Side-chain substitutions in a nanobody directed at FlaR

The surface of FlaR that this nanobody covers is built mostly from helices. It includes a stretch rich in charged residues, a largely hydrophobic patch, and a neighbouring helix that bears aromatic and polar side chains. FlaR is annotated as a DNA topology modulation protein from Bacillales, and the sequence used here may be one domain of it. All structures and binding outcomes that follow are computed by a model, and none has been measured in an experiment.

Target sequence: MIGIIPNKIHIIGSVGSGKTTLARNLSSKLSIPYYELDNVVWKRHKSGDIRRTDEERDEYLDKIIRSDRWIIEGAHNHIWVFKSFQNADLIIFLDTPYMKRIIRIIKRFFLQKMGFEKANYTPTIKMLIKMFEWNAGFEKQSKPMILNMLRQDDIKFLILKDNSSTSWKL

Starting nanobody sequence: QVQLQESGGGLVEAGGSLRLSCLGSGLTVSRYRMGWFRQAPGKEREFVASISGGSGSTNYADSVKGRFTISRDNAKNTVYLQMSSLKPEDTAVYYCAGDVTPFGPVWGQGTQVTVSS

Here is the predicted structure of the unmutated complex.
């Protein structure tokens, strides 16, 4: 735990885990820029988000990873993201309890619908249902794969249950 | 059910060549980013090569550039890893993977490659 301050951090977490808040807080604390994988996959546009091609997405991620210091956060654990895992000094798995994630998704939906909070996605009932589906699929499918990857001896990682009062000494 | 089956591993002398195959079942390999990973005893699973869906753009780890070539045969629904100038350091279990699901890649069971000096 105690040691060199990481320059390259990858945070993995489901929707509703608080991964973006953690990334933002660490970015501020360490003075390291943070990047959301959703923004690597999607170009944000007022009339509707546009999915990047595989080549555009990979090039954008390469640009981030080539920099000296970065925090990347997202729910993805696919082949195209693996270069980030391999280049990270620290991987954080934000394994927030499932029910806490559900509550956060619901709270955020209402706050965004009422205009009190910025949204990466249009706050519709359809999108809310999709977020529940993503959260469940993450728990059933993504989480076992992430835990298996993290079991490997050479990976420096942390598993956190909460993003609010991280006792991170670095 | 989506499955990936690796074959072609074995024992080979340093400097030699070997071709690994990854047969896709329940998917069309050309639609997805497919890749090869390897894991040596006591080490983390590392990226070796990938080929994008559609265009077929390739990426390689620095350690294998110029020695390994990833390709696919769409008619056989198979992804290949042609390995040449093999070194003892290339000894590992080699895994095929595909970015088929929204929740992570599908993995094969792996094939052993052993490079003797």
């Amino acid at each position: 735990m105690i040691g060199i301050i990481p320059n390259k951090i990858h945070i993995i977490g489901s929707v509703g885990s608080g991964k973006t808040t953690l990334a933002r807080n660490l970015s501020s604390k360490l003075s390291i820029p943070y990047y959301e994988l959703d923004n690597v996959v999607w170009k944000r546009h007022k009339s509707g988000d546009i999915r990047r091609t595989d080549e555009e997405r990979d090039e954008y991620l390469d640009k981030i990873i080539r920099s000296d210091r970065w925090i990347i956060e997202g729910a993805h654990n696919h082949i195209w993201v693996f270069k980030s895992f391999q280049n990270a000094d620290l991987i954080i798995f934000l394994d927030t309890p499932y029910m806490k994630r559900i509550i956060r998704i619901i709270k955020r939906f209402f706050l965004q619908k009422m205009g009190f909070e910025k949204a990466n996605y249009t706050p519709t009932i359809k999108m809310l249902i999709k977020m529940f589906e993503w959260n469940a699929g993450f728990e059933k499918q993504s989480k076992p794969m992430i835990l298996n990857m993290l079991r490997q001896d050479d990976i420096k990682f942390l598993i956190l249950k909460d993003n609010s009062s991280t006792s991170w000494k670095l | 059910q989506v499955q990936l089956q690796e074959s072609g591993g074995g024992l080979v002398e340093a400097g030699g060549s070997l071709r690994l195959s990854c047969l896709g079942s329940g998917l069309t390999v050309s639609r997805y980013r497919m890749g090869w990973f390897r894991q040596a005893p006591g080490k983390e699973r590392e990226f070796v090569a990938s080929i994008s869906g559609g265009s077929g753009s390739t990426n390689y780890a620095d350690s294998v550039k110029g020695r390994f070539t990833i390709s696919r045969d769409n008619a056989k629904n198979t992804v290949y890893l042609q390995m040449s100038s093999l070194k003892p350091e290339d000894t590992a279990v080699y895994y095929c993977a595909g970015d088929v699901t929204p929740f992570g890649p599908v993995w094969g069971q792996g094939t052993q490659v052993t490079v003797s000096s």

Residues are numbered sequentially along each chain, without an antibody numbering scheme. At the start, the nanobody's Arg33 in CDR1 forms a salt bridge with target Asp58, while Ser55 and Ser57 in CDR2 hydrogen-bond to target Glu55. CDR3 runs past the target's His78 and Ile79 to the helix carrying Trp134, and framework residue Phe37 rests against target Ile79 and Phe82. Each design is made from, and compared with, the best one so far, called the reference. Substitutions are always in the nanobody.

The first design has leucine in place of Asn59 in CDR2 and valine in place of Phe103 in CDR3, and is predicted to be strongly deleterious. Leu59 settles against target Lys83, which the asparagine only grazed. Phe103, however, lay against the target's Trp134, Gly137 and Gln141 and made a backbone hydrogen bond to Ser142, whereas valine only brushes His78 and Trp134. The nanobody's Arg45 also loses its backbone hydrogen bond to target Gln152. Removal of the ring is a plausible cause, but the two substitutions cannot be separated here.

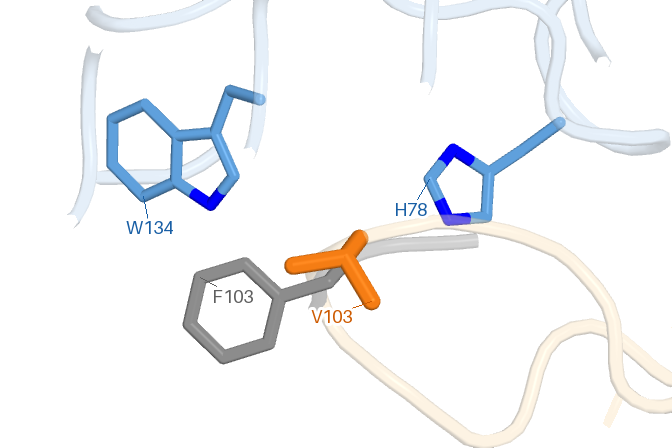
Valine in place of Phe103 near His78 and Trp134, with the old binder laid onto the new pose, the old side chain in gray, the new one in orange and target residues in blue. Each close-up shows one of several predicted models, with close polar atoms joined by dashes; the text counts only contacts that most of the models share.

Lysine in place of Asp99 with alanine in place of Pro105, both in CDR3, is predicted to be strongly deleterious. The model finds no reliable binding arrangement. In the reference, Asp99 fits against target His78 and Ile79 and hydrogen-bonds to the Ile79 backbone, while Pro105 makes only glancing contacts. Lysine cannot accept a hydrogen bond as a carboxylate does, and alanine restrains a loop less than proline, so either could contribute.

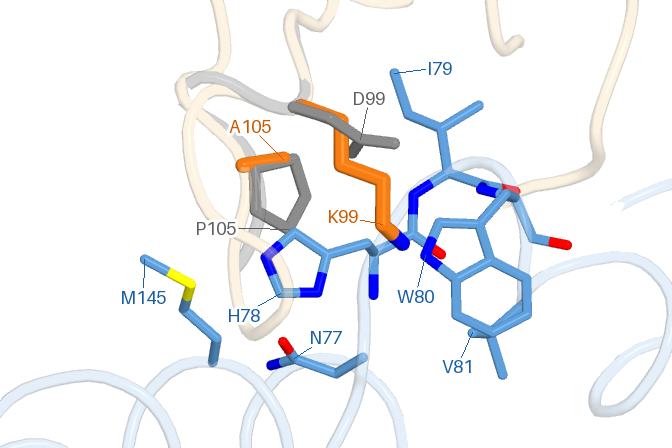
Lysine and alanine in place of Asp99 and Pro105, laid onto the earlier pose near target Asn77, His78, Ile79, Trp80 and Met145.

For arginine in place of Ser52 in CDR2, the predicted effect is strongly deleterious. The serine lies just within reach of target Glu55, and a positive charge might seem a good match, yet the complex can no longer be modelled with confidence. Perhaps the long side chain lacks room, although there are no dependable new contacts to confirm this.

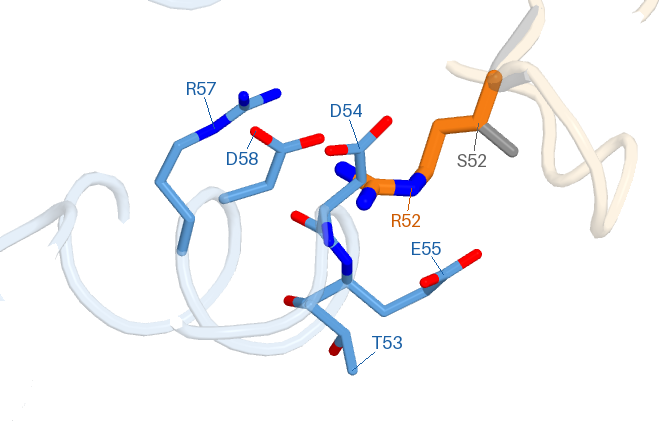
Arginine in place of Ser52, laid onto the earlier pose near target Asp54, Glu55, Arg57 and Asp58.

Asparagine in place of Phe103 is predicted to be deleterious. The small amide only skims the target's His78, Trp134 and Gln141, and the backbone hydrogen bond to Ser142 disappears. New contacts elsewhere, from the nanobody's Glu44 to target Asn148 and from its Trp107 to target Met145, do not compensate. Because this substitution stands alone, it shows that position 103 matters, probably because a broad nonpolar face covers this helix well.

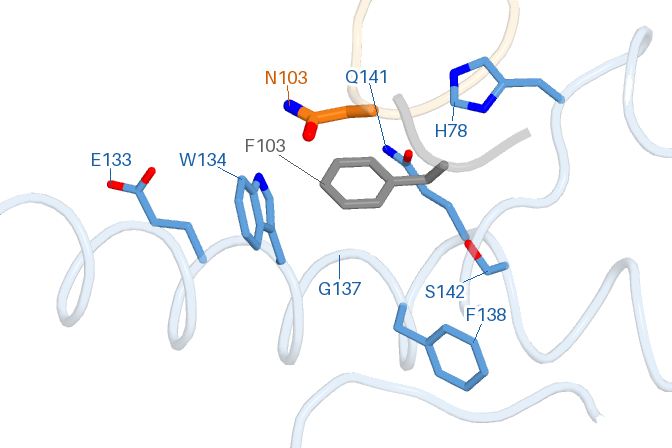
Asparagine in place of Phe103, with target residues including Trp134, Gly137, Gln141 and Ser142.

With serine in place of Thr101 in CDR3, the prediction is deleterious. Both residues make the same backbone hydrogen bond to target His78, so the local contact does not explain the result. Farther away, Phe103 parts from target Gln141 and Arg45 loses its bond to target Gln152, while Glu44 meets target Asn148. Threonine's branched side chain may help to hold the loop in shape.

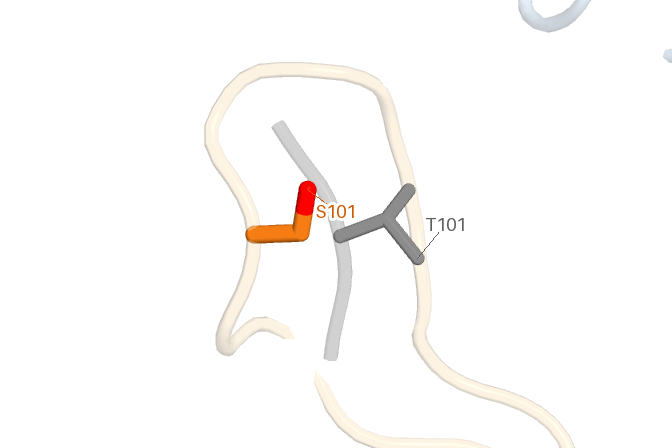
Serine in place of Thr101, with no target residue close enough to be drawn.

Combining glycine in place of Arg33 with aspartate in place of Phe103 is predicted to be strongly deleterious. Glycine gives up the salt bridge to target Asp58 and the packing against Ile79 and Trp80, while aspartate scarcely reaches target His78 and Trp134. The nanobody shifts, and its Thr101 and Gly104 lose their backbone hydrogen bonds to His78. Stripping large side chains from two separate sites probably leaves it poorly seated, though the share of each is unknown.

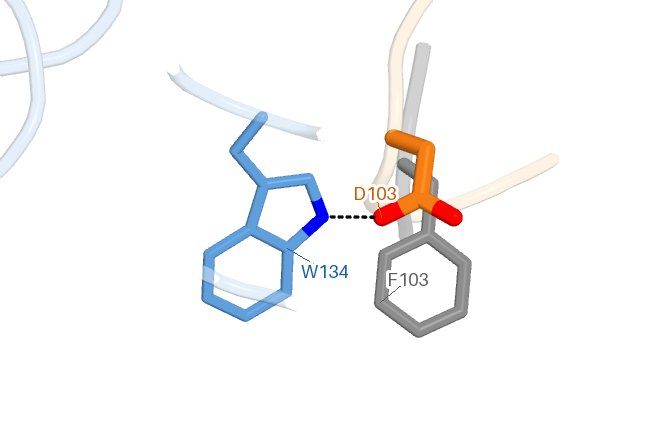
Aspartate in place of Phe103 near target Trp134, with the old binder laid onto the new pose.

Histidine in place of Ser57 in CDR2 is predicted to be beneficial. The serine's hydrogen bond to target Glu55 is lost, and the histidine makes no consistent contact of its own. Instead, Pro105 in CDR3 closes onto target His78 and Ile79. The effect may be indirect, since the contacts at position 57 do not account for it. This design becomes the reference.

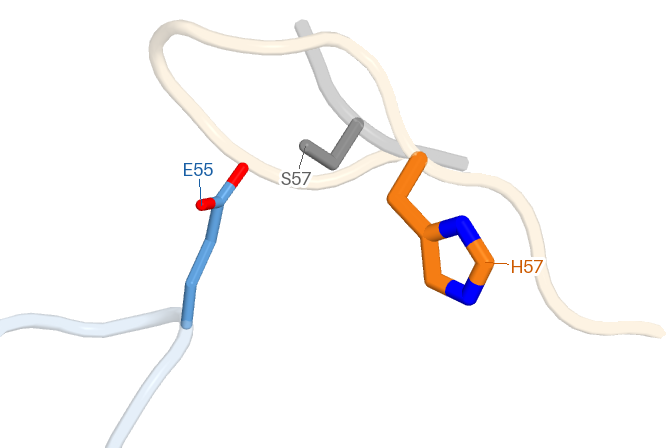
Histidine in place of Ser57 beside target Glu55.

Tyrosine in place of Gly98 in CDR3 has a strongly deleterious predicted effect. The glycine lies at the edge of contact with target Ile79, and with tyrosine the model cannot place the nanobody reliably. A bulky ring may crowd this part of the interface, or the loop may need a backbone conformation that glycine adopts most easily.

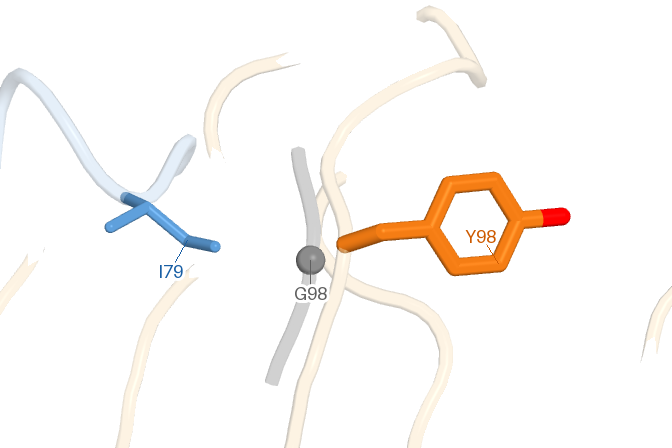
Tyrosine in place of Gly98 beside target Ile79.

Histidine in place of Asp99 is predicted to be strongly deleterious, and no trustworthy arrangement of the complex emerges. Here the aspartate is replaced without any change to Pro105. Histidine and lysine are both larger than aspartate and lack its negative charge, which suggests that the space by target His78 and the Ile79 backbone suits a compact hydrogen-bond acceptor.

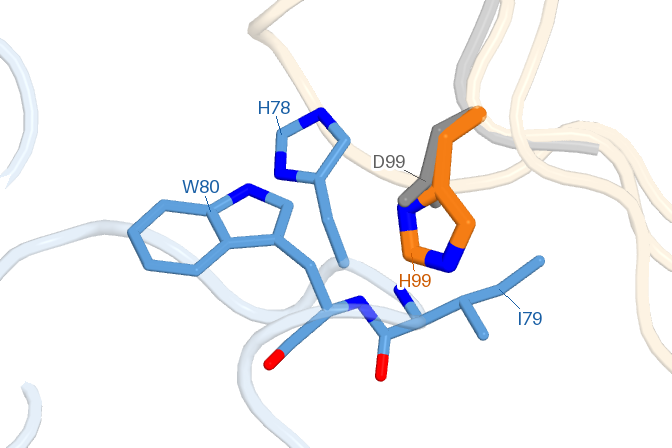
Histidine in place of Asp99, laid onto the earlier pose near target His78, Ile79 and Trp80.

A design with tyrosine in place of Arg33 is predicted to be beneficial. Arginine paired with target Asp58 but also sat near the like charge of target Arg57. Tyrosine keeps the packing against Ile79 and Trp80, extends it to Asp54 and Asp58, and hydrogen-bonds to Asp58. The nanobody's Ser52 also comes to rest on Asp54, although Pro105 eases away from Ile79. A neutral ring with a polar tip appears to suit this boundary between hydrophobic and charged surface, even at the cost of a salt bridge. Tyr33 joins His57 in the reference.

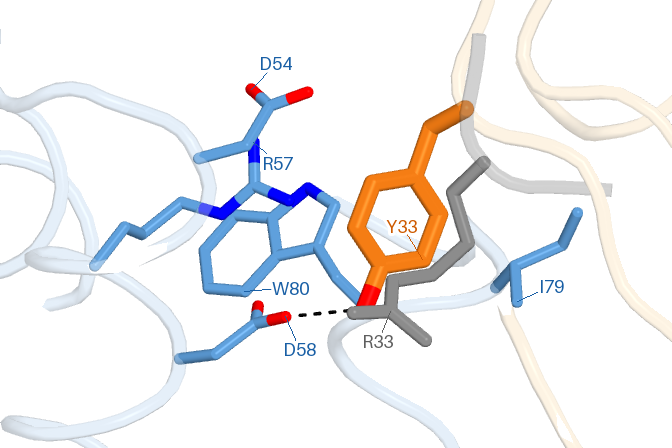
Tyrosine in place of Arg33 among target Asp54, Arg57, Asp58, Ile79 and Trp80.

Lysine in place of Gly104 in CDR3 is predicted to be neutral. The backbone hydrogen bond to target His78 gives way to side-chain contact with target Met145. Elsewhere, the nanobody's Arg45 meets target Phe82, Asp99 bonds to the backbone of target Trp80, and Pro105 returns to Ile79. These gains may simply balance the loss, and the reference keeps its glycine.

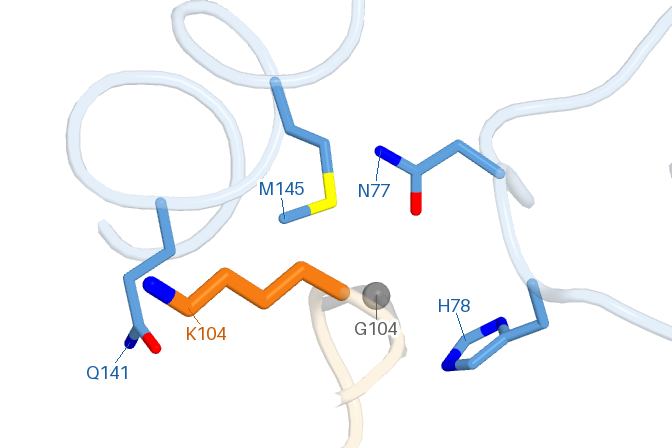
Lysine in place of Gly104 near target Asn77, His78, Gln141 and Met145.

Arginine in place of Gly53 in CDR2, together with tyrosine in place of Phe103, is predicted to be beneficial. Where glycine hardly reached target Asp54, arginine lies against it and forms a salt bridge and a backbone hydrogen bond, despite the nearby positive charges of target Arg51 and Arg57. Tyr103 preserves the contacts of phenylalanine. The gains at Arg45, Asp99 and Pro105 seen with Lys104 appear here too. The salt bridge is an attractive explanation, but neither substitution is tested alone. Both are carried into the reference.

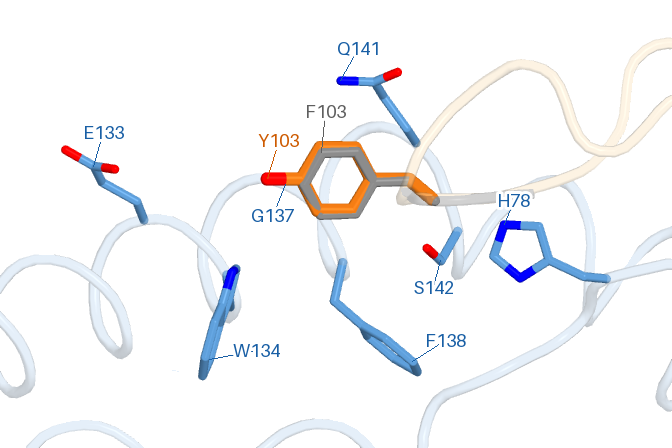
Tyrosine in place of Phe103, with target residues including Trp134, Gly137, Gln141 and Ser142.

The prediction for lysine in place of Arg53 with leucine in place of Tyr103 is deleterious. Lysine retains the interactions with target Asp54 and no longer lies close to Arg51 and Arg57. Leucine keeps the contacts with target Gly137, Gln141 and Ser142 but falls short of Trp134. The nanobody's Asn59 also loses a hydrogen bond to target Asp58, while Glu44 gains a salt bridge to target Lys156 near the like-charged Asp154. The missing ring is a likely contributor, though a cost from lysine cannot be excluded.

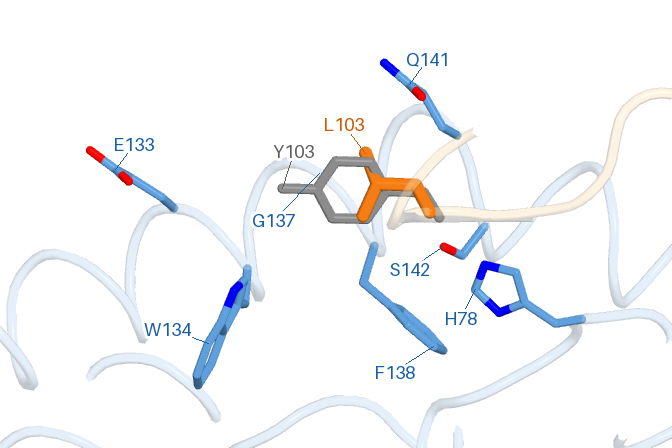
Leucine in place of Tyr103, with target residues including Trp134, Gly137, Phe138 and Gln141.

Valine in place of Tyr103 is predicted to be deleterious. Like leucine, it keeps the contacts with target Gly137, Gln141 and Ser142 but not Trp134, and the bond from Asn59 to target Asp58 is again lost. With Arg53 unchanged, the effect belongs to position 103. Hydrophobic character alone seems insufficient, since of the residues tried only phenylalanine and tyrosine lie firmly against Trp134.

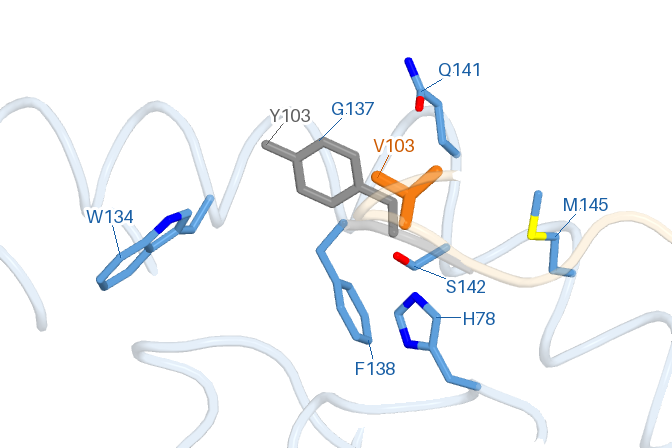
Valine in place of Tyr103, with target residues including Trp134, Gly137, Gln141 and Met145.

Arginine in place of Gly104 is predicted to make no appreciable difference. Its side chain lies along target Gln141 and Met145. The backbone hydrogen bond to target His78 is lost here, but the nanobody's Pro102 gains one, and Glu44 pairs with target Lys156. As with lysine, there seems to be room for a long side chain but no net reward, so the reference stands.

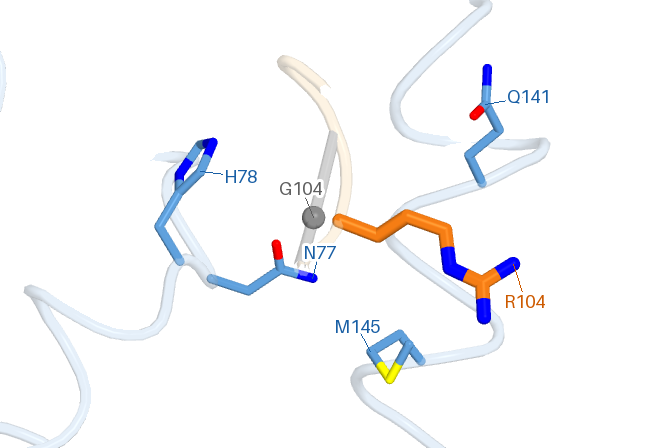
Arginine in place of Gly104 near target Asn77, His78, Gln141 and Met145.

The best design overall carries Tyr33, Arg53, His57 and Tyr103. It is predicted to be a large improvement on the starting nanobody, and its interface is modelled with confidence. In this complex, His57 does rest against target Glu55.

Final nanobody sequence: QVQLQESGGGLVEAGGSLRLSCLGSGLTVSRYYMGWFRQAPGKEREFVASISRGSGHTNYADSVKGRFTISRDNAKNTVYLQMSSLKPEDTAVYYCAGDVTPYGPVWGQGTQVTVSS

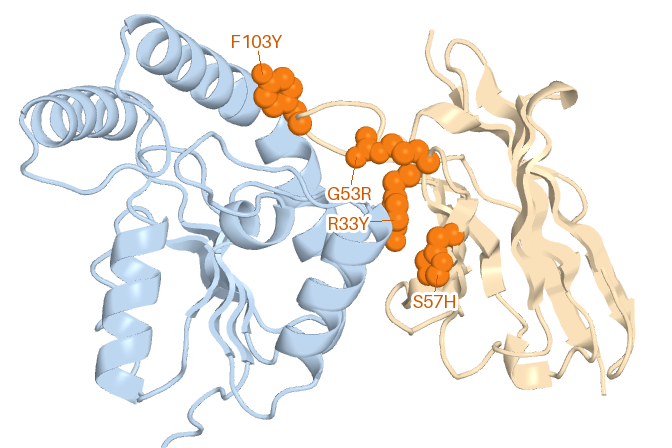
The whole final complex, with the target in pale blue, the nanobody in pale orange and the side chains that differ from the start as orange spheres.

The predictions favor a binder centred on the target's His78, Ile79 and Trp80. Around these, CDR3 does best with a compact aspartate at 99 to bond with the target backbone, glycine at 98 and threonine at 101, while framework residues Phe37, Arg45 and Phe47 cover target Phe82 and Lys83. On one flank, the Trp134 helix favors an aromatic ring at nanobody position 103. On the other, tyrosine at 33 spans target Trp80 and Asp58, and arginine at 53 pairs with target Asp54, though its separate contribution is unknown. Histidine is preferred to serine at 57 for reasons the contacts leave unclear, and position 104 tolerates long basic side chains without gain. The predictions weigh against arginine at 52, tyrosine at 98, larger replacements for Asp99, serine at 101, and small polar or aliphatic side chains at 103.